# Designing a nanobody against endoribonuclease YbeY

The target is endoribonuclease YbeY, from the Terrabacteria group: MEVWVTNLQNKVAVSSEFIRRVVTHVLAASGCDDAVEVSVALVDDAYIRELNREYRDVDAPTDVLAFPMEGEDHGPVRMLGDIVVSLERARDQARQFKQPLKREIALLTIHGVLHLLGHEDETEAGASTMWQRQKAILAKFEEGRSPAAPQRVGRAKKKAYG

The starting nanobody, numbered sequentially along its chain: QVQLVESGGGSVQPGESLRLSCQASGRGFLIIAMAWYRQAPGKQRELVARIDAKDNIEYGDSAWGRFTISRDNTRNTVYLQMTSLNVEDTAVYYCNGEFYLLLQVRGGAEYWGRGTQVTVSS

The predicted pose of the binder on its target:
């Protein structure tokens, strides 16, 4: 598996290695093999607000957007898509909820990856399932373990998730 | 794809000022860095100034102390404020951008604008 991290902000310090560890953990916990690729952009509120307006028609910052790659993928490495995380929003939410910053960043990153893997939180059943999965993955990440990964075989149509 | 459009070029007298603008347009991109290059007749293209998404700035030798690069991410725009212009600053000024493209394998891409002419003469 290949995880690309691009830091496009200077307001919050976080290592790219930490982000790579979180994404690798989620992919392994979801049974993904070494033939997948995920790209993560770390941004501020200004950048994510623009994307949120462009793709969700909401002219406001949000904490995470997911852009799943859709359609069939016949290449040797399967691109799952992009996750865009506002580290400003993560910092503000960590303060609001009185949680460590790294834990909030990990939670938002896990949320984004689950969207790339096809989870949805727009229905009650989907939201409940996704929340339970996020909680379990985060708990294991904080223990420092990674479960085995299954394979993904296709590309779906483009859309953005918040 | 991303398109870069320069503006603000023109003819001025020595000692005057100009402000160049370059706007990135398109969908599904984030700016990694933007830069100004210039090419005078018979010379190689040279860096004038570069600013990245972390506000790290690099100036070329010819720009030192006279030119200022800045950015406005709400407009996807980079500016070059040029002061104390002299005849040696006459050139075509090119915008360059490095972009993170959503839904692309391996990320970034580089684009060039078509250039804007700056002429400094009496």
């Amino acid at each position: 598996m290949e995880v690309w991290v691009t830091n496009l902000q200077n307001k919050v310090a976080v290592s790219s290695e930490f982000i790579r560890r979180v994404v690798t953990h989620v992919l392994a916990a979801s049974g993904c093999d070494d033939a997948v690729e995920v790209s993560v952009a770390l941004v501020d509120d200004a950048y994510i607000r623009e994307l949120n307006r462009e793709y969700r028609d909401v002219d406001a910052p949000t904490d995470v957007l997911a852009f799943p790659m859709e359609g069939e993928d016949h290449g040797p490495v399967r691109m799952l898509g992009d996750i865009v995380v506002s580290l400003e929003r993560a910092r503000d939410q960590a303060r609001q909820f009185k949680q460590p910053l790294k834990r909030e960043i990990a939670l938002l990153t896990i949320h984004g990856v689950l969207h790339l893997l096809g989870h949805e939180d727009e229905t009650e059943a989907g939201a409940s399932t996704m929340w339970q999965r996020q909680k379990a993955i985060l708990a294991k990440f904080e223990e420092g373990r990674s479960p085995a990964a299954p394979q993904r075989v296709g590309r779906a149509k483009k859309k953005a998730y918040g | 794809q991303v398109q870069l459009v320069e503006s603000g070029g023109g003819s001025v007298q020595p000692g005057e000022s100009l402000r160049l603008s370059c706007q990135a347009s398109g969908r599904g991109f984030l700016i990694i860095a933007m830069a100004w290059y210039r090419q005078a007749p018979g010379k190689q293209r040279e860096l004038v100034a570069r600013i990245d998404a972390k506000d790290n700035i690099e100036y070329g030798d010819s720009a030192w102390g006279r030119f200022t690069i800045s950015r406005d991410n709400t407009r996807n725009t980079v500016y070059l404020q040029m002061t104390s212009l002299n005849v040696e600053d006459t050139a075509v000024y090119y915008c360059n951008g490095e972009f993170y493209l959503l839904l692309q394998v391996r990320g970034g891409a580089e684009y060039w604008g078509r250039g804007t002419q700056v002429t400094v003469s009496s």

Every structure and binding outcome here is computed from models of the complex, not measured.

## V105P+R106N

Q: What happens when two neighboring CDR3 residues change?

A: Predicted affinity is higher, and this design becomes the running best. Position 105 only grazes the target's E37, before and after. R106 brushes the target's W4 and E37, whereas N106 makes a backbone hydrogen bond to E37. That bond may help, but contacts also shift in all three binding loops, so the cause is uncertain.

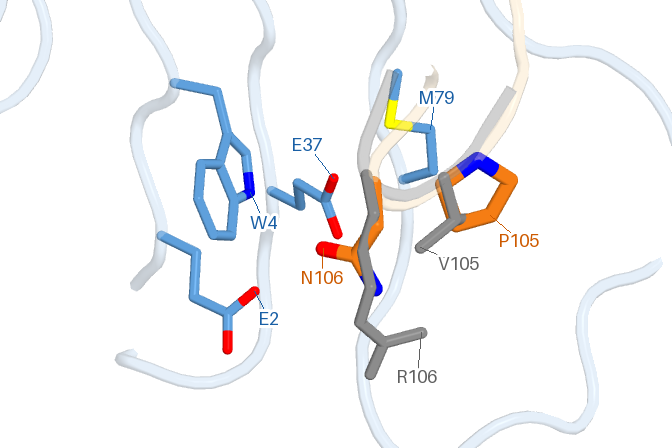
V105P+R106N near the target's W4 and E37, with old side chains gray, new ones orange and target residues blue. Only one of the repeated predictions is pictured each time, with dashes for its possible hydrogen bonds; only those that persist from model to model count as bonds in the text.

## R27I+L30N

Q: How does CDR1 fare with isoleucine for arginine and asparagine for leucine?

A: The design ranks far worse than the running best and cannot be placed reliably on the target. Isoleucine cannot form R27's salt bridge with the target's E54. Polar asparagine probably suits the largely hydrophobic patch under L30, the target's L8, Y47 and L51, poorly. Either substitution could be responsible.

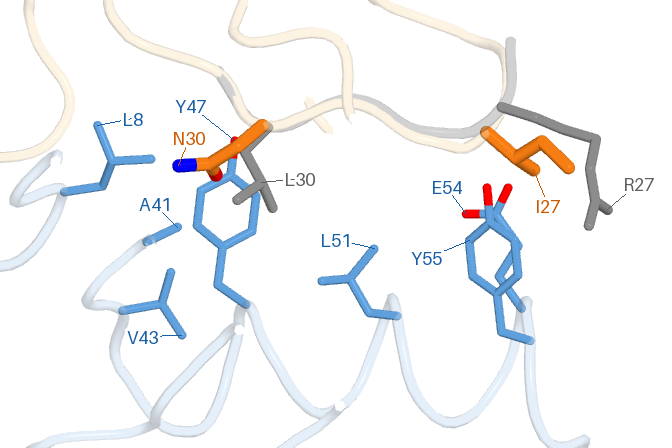
R27I+L30N laid onto the earlier pose, near the target's L8, Y47, L51 and E54.

## R27K+Y100F

Q: What do conservative substitutions in CDR1 and CDR3 do?

A: Predicted affinity is about level, so the running best stays. K27 keeps the positive charge but loses the salt bridge to the target's E54. F100 lacks tyrosine's hydroxyl and its hydrogen bonds to the target's S39 and D82, yet still lies against T6, A41 and D82. The ring seems to matter more than the hydroxyl.

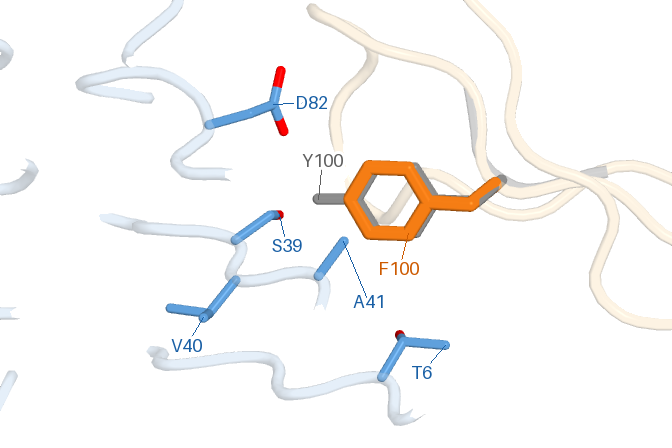
Y100F beside the target's T6, S39, V40, A41 and D82.

## L103N+P105A

Q: What follows from asparagine and alanine in CDR3?

A: The design ranks about the same and is not kept. N103 gives up leucine's hydrophobic contacts with the target's F67 and M69 but retains the backbone hydrogen bond to D82, which may be this position's more important job. A105 stays peripheral, brushing the target's M69 instead of E37.

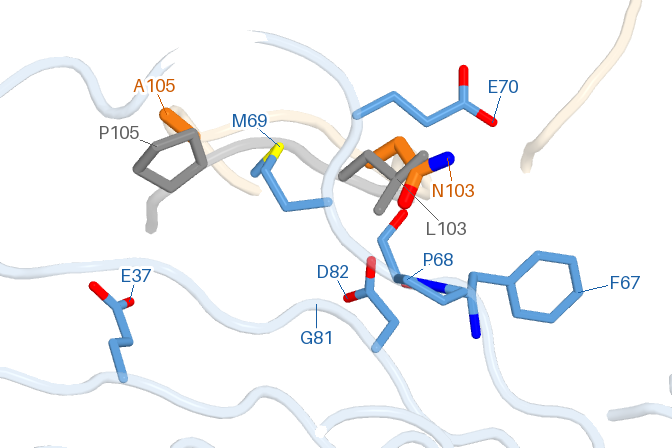
L103N+P105A near the target's E37, F67, M69 and D82.

## I31T+K54L

Q: What about threonine in CDR1 with leucine in CDR2?

A: This design is predicted to bind better and becomes the running best. T31 preserves the backbone hydrogen bond to the target's Y47. L54 keeps lysine's backbone bond to the target's N10 and extends its packing from N7 alone to the whole N7–N10 stretch.

Elsewhere, the binder's D55 regains a hydrogen bond to the target's N10, and framework residue R75 meets the target's Y47 and forms a salt bridge with D44. A closer fit on both sides plausibly explains the gain, though neither substitution is tested alone.

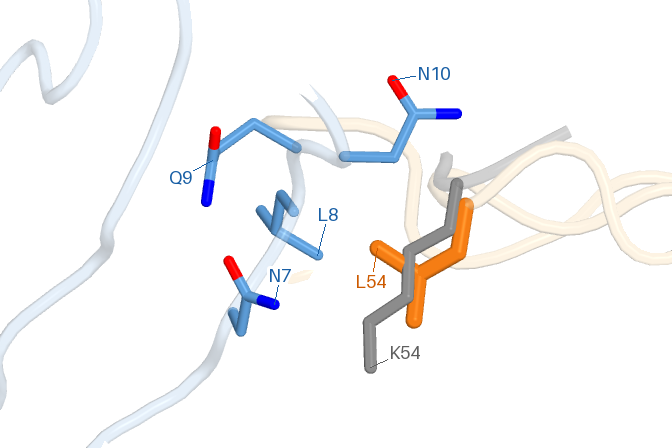
K54L beside the target's N7, L8, Q9 and N10.

## L30V+T31I

Q: How do valine at 30 and a return to isoleucine at 31 compare?

A: They rank worse than the running best. The shorter V30 no longer reaches the target's L51, and I31 rests against the target's Y47 without the backbone hydrogen bond. The binder's R75 also loses its contacts. New ones, including those from the binder's N73 to the target's Y47, apparently do not compensate.

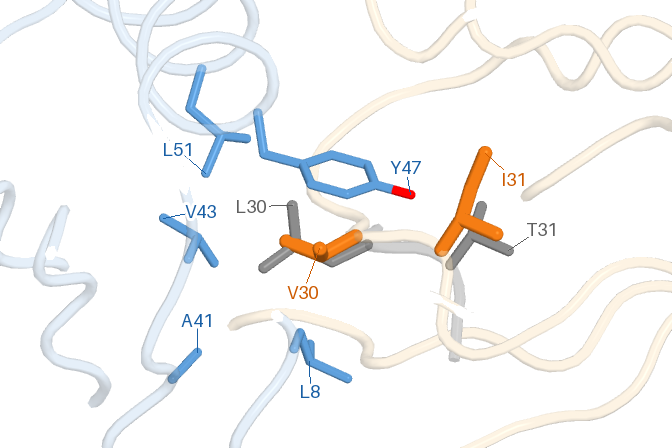
L30V+T31I near the target's L8, Y47 and L51.

## R27T+L54Y

Q: What do hydroxyl-bearing side chains do in CDR1 and CDR2?

A: Predicted affinity is lower. T27 loses the salt bridge to the target's E54. Y54 adds hydrogen bonds to the target's N7 but leaves L8, and the binder's D55 loses its bond to N10. Since R27K+Y100F drops the same salt bridge with little effect, the CDR2 change may contribute, although lysine, unlike threonine, keeps the charge.

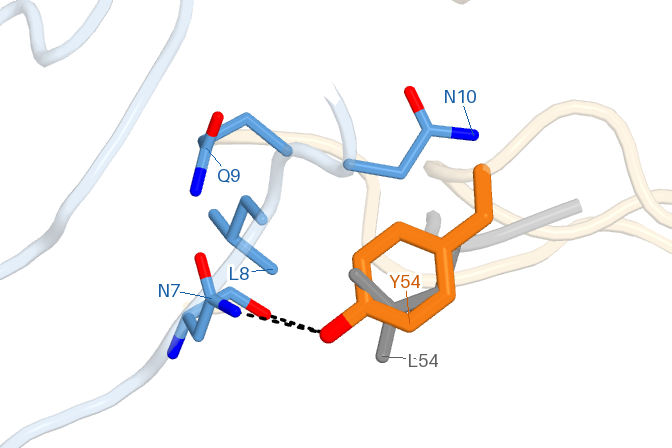
L54Y beside the target's N7, L8, Q9 and N10.

## Y100V+L102E

Q: How does CDR3 respond to valine and glutamate?

A: The design is far inferior by the score, with no dependable binding geometry. Valine removes the ring that covers the target's T6, A41 and D82. L102 sits against the target's Y55, F67 and D82, so glutamate would probably bring a negative charge next to an aspartate while sacrificing hydrophobic contact.

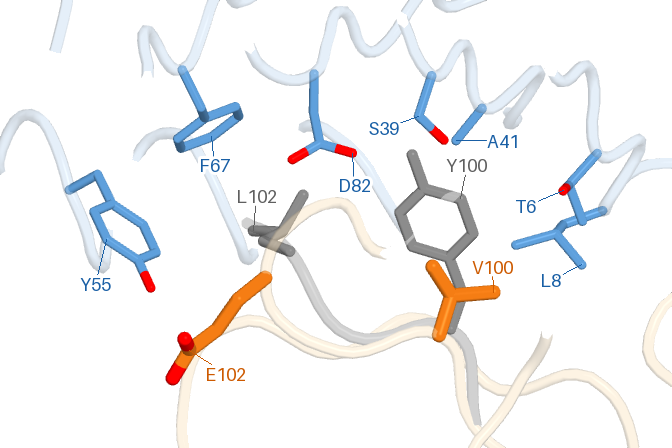
Y100V+L102E laid onto the earlier pose, near the target's T6, A41, Y55, F67 and D82.

## L30Y+I32V

Q: What if one CDR1 side chain grows while another shrinks?

A: This pair ranks far worse, and its position on the target is uncertain. In the running best, L30 and I32 both touch the target's L8. Tyrosine may crowd that patch, while valine may fall short of it.

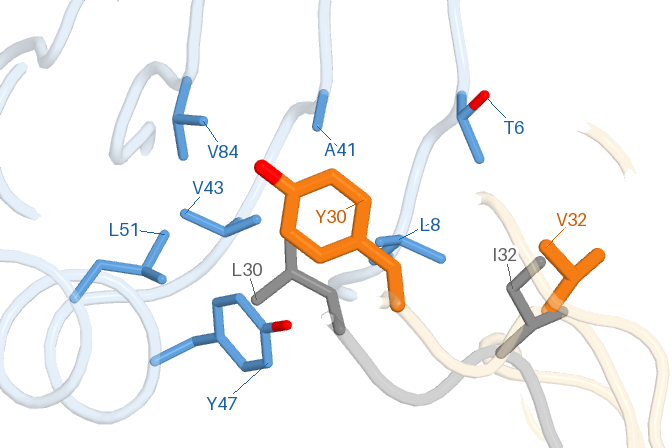
L30Y+I32V near the target's L8, Y47 and L51.

## T31L+L103I

Q: What comes of leucine in CDR1 and isoleucine in CDR3?

A: Predicted affinity is much lower. Yet L31 retains the backbone bond to the target's Y47, and I103 keeps leucine's contacts with F67, M69 and D82. The binder's L102 slips off the target's Y55, but the contacts do not explain so large a drop.

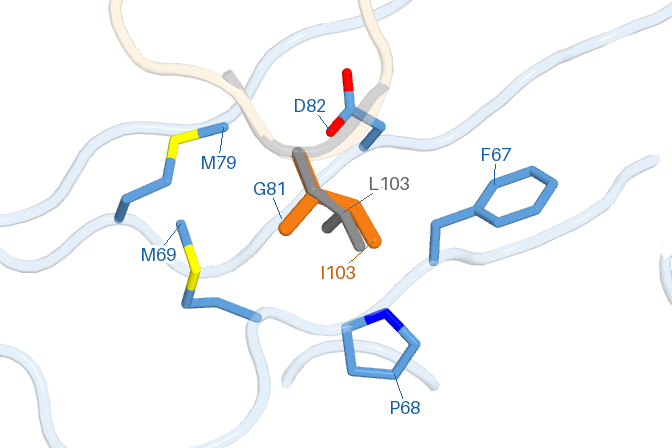
L103I beside the target's F67, M69 and D82.

## L30V+A53S

Q: How does valine at 30 fare alongside serine in CDR2?

A: The design is predicted to bind worse. S53 touches the target's L8 as alanine does. V30 picks up the target's V43 but again loses L51, while the binder's T31 hydrogen bond and R75 contacts disappear. Both L30V designs share these losses, suggesting that leucine's length helps seat the loop.

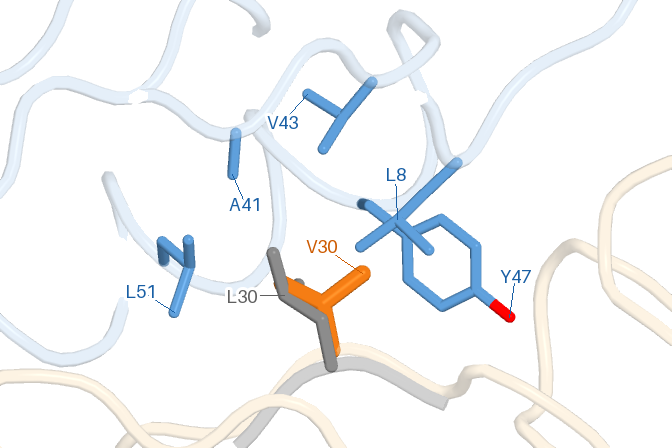
L30V near the target's L8, V43, Y47 and L51.

## Y100F+N106K

Q: What does phenylalanine at 100 do when paired with lysine at 106?

A: The ranking is essentially unchanged, and the running best stands. F100 again keeps the ring contacts without the hydrogen bonds. N106 only skims the target's W4 and E37 in the running best, whereas K106 lies against W4 and S39 and forms a salt bridge with D82. These changes may offset each other, or both may matter little.

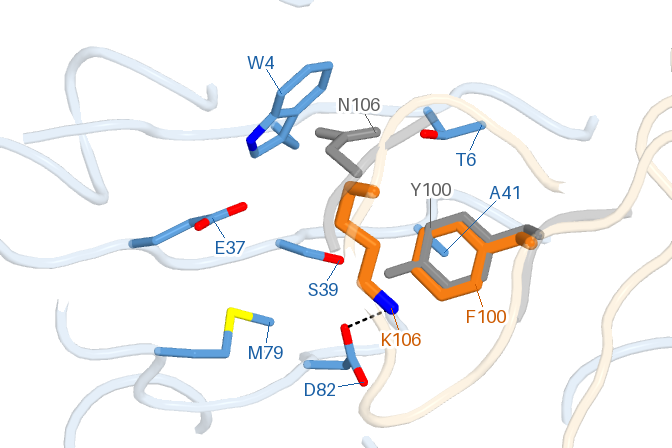
Y100F+N106K near the target's W4, T6, S39, A41 and D82.

## L30F+L54S

Q: What about phenylalanine in CDR1 and serine in CDR2?

A: They rank far worse. F30 keeps leucine's partners and adds the target's A41, V43 and V84, while S54 loses the packing along N7–N10 and the backbone bond to N10. The weakened CDR2 contact is a plausible cause, but the larger ring could also fit awkwardly. More contacts at one position do not guarantee a better design.

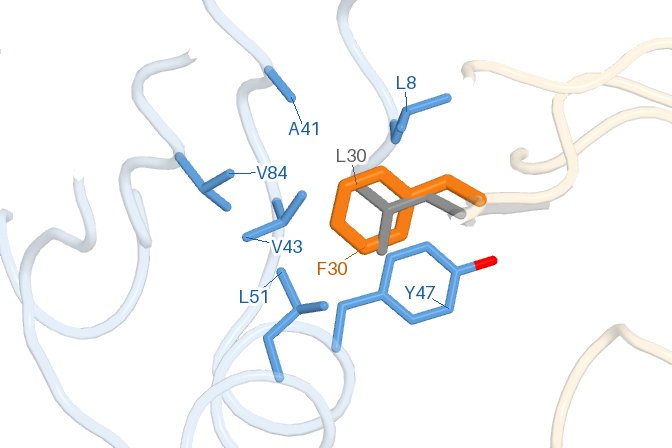
L30F among the target's L8, A41, V43, Y47, L51 and V84.

## G28I+L30Y

Q: How do two larger side chains affect CDR1?

A: Predicted affinity falls sharply, and no reliable complex emerges. G28 makes backbone hydrogen bonds to the target's E54 and Y55, a close approach that branched isoleucine could obstruct. Tyrosine at 30 again accompanies a large drop, though it is never tried alone.

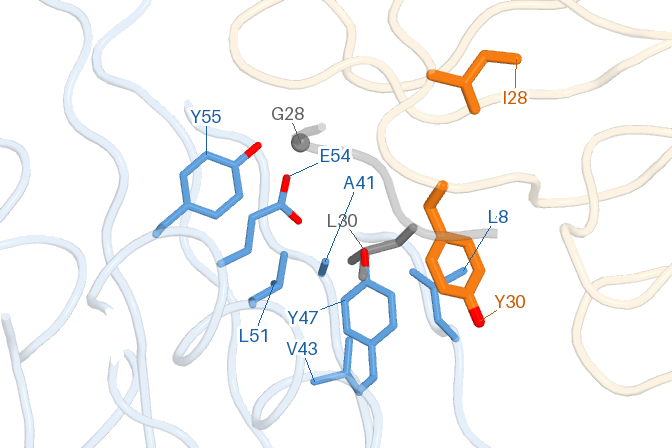
G28I+L30Y near the target's L8, Y47, L51, E54 and Y55.

## G28Q+Y100P

Q: What happens with glutamine in CDR1 and proline in CDR3?

A: The design is far inferior by the score, and the model cannot settle on a placement. Glutamine adds bulk where glycine approaches the target's helix. Proline removes the aromatic ring at 100 and constrains the backbone. Either could disrupt the fit.

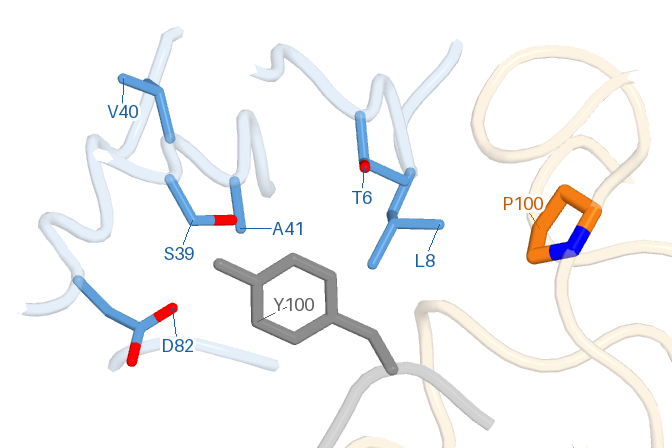
Y100P laid onto the earlier pose, near the target's T6, S39, A41 and D82.

## I32F+N106D

Q: What follows from phenylalanine in CDR1 and aspartate in CDR3?

A: This design is predicted to bind far worse, with no trustworthy orientation. F32 may be too bulky against the target's L8, and D106 may be repelled by the target's E37.

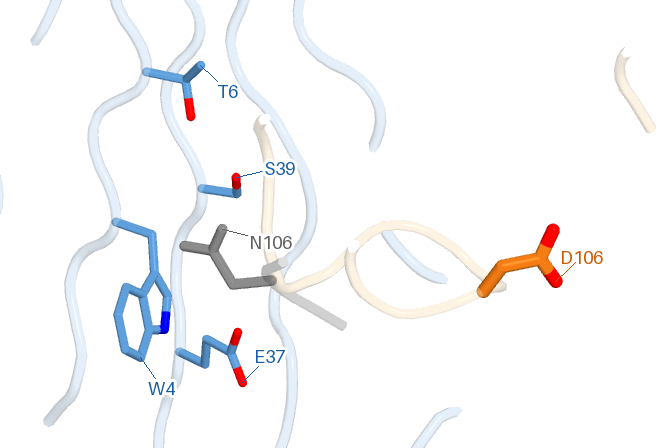
N106D laid onto the earlier pose, near the target's W4, T6, E37 and S39.

## What the predictions favor for YbeY

The best design overall carries I31T+K54L+V105P+R106N. It ranks far better than the start, and its predicted interface is moderately confident.

Its sequence: QVQLVESGGGSVQPGESLRLSCQASGRGFLTIAMAWYRQAPGKQRELVARIDALDNIEYGDSAWGRFTISRDNTRNTVYLQMTSLNVEDTAVYYCNGEFYLLLQPNGGAEYWGRGTQVTVSS

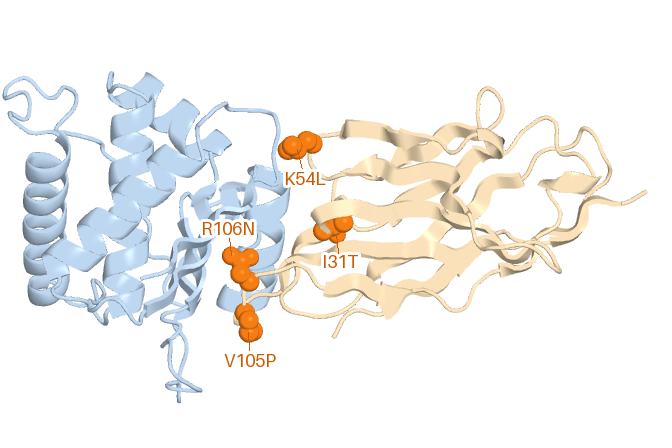
The final complex, with the target pale blue, the binder pale orange and side chains that differ from the start as orange spheres.

Since substitutions come in pairs, preferences at single positions are inferences. In CDR1, the predictions favor glycine at 28 against the target's E54 and Y55, leucine at 30 spanning L8, Y47 and L51, and isoleucine at 32 against L8. Threonine at 31 keeps a backbone bond to the target's Y47, and a positive residue at 27 suits E54.

In CDR2, they favor leucine at 54 along the target's N7–N10 stretch. The binder's D55 and framework R75 add polar contacts to the target's N10 and D44, respectively.

In CDR3, they favor an aromatic ring at 100 over the target's T6 and A41, leucine at 102 beside Y55 and F67, and a backbone bond from 103 to D82. Positions 105 and 106 appear more flexible.

The predictions argue against adding a side chain at 28, changing the size of the residues at 30 or 32, removing the ring at 100, and placing acidic residues at 102 or 106, near the target's own negative charges.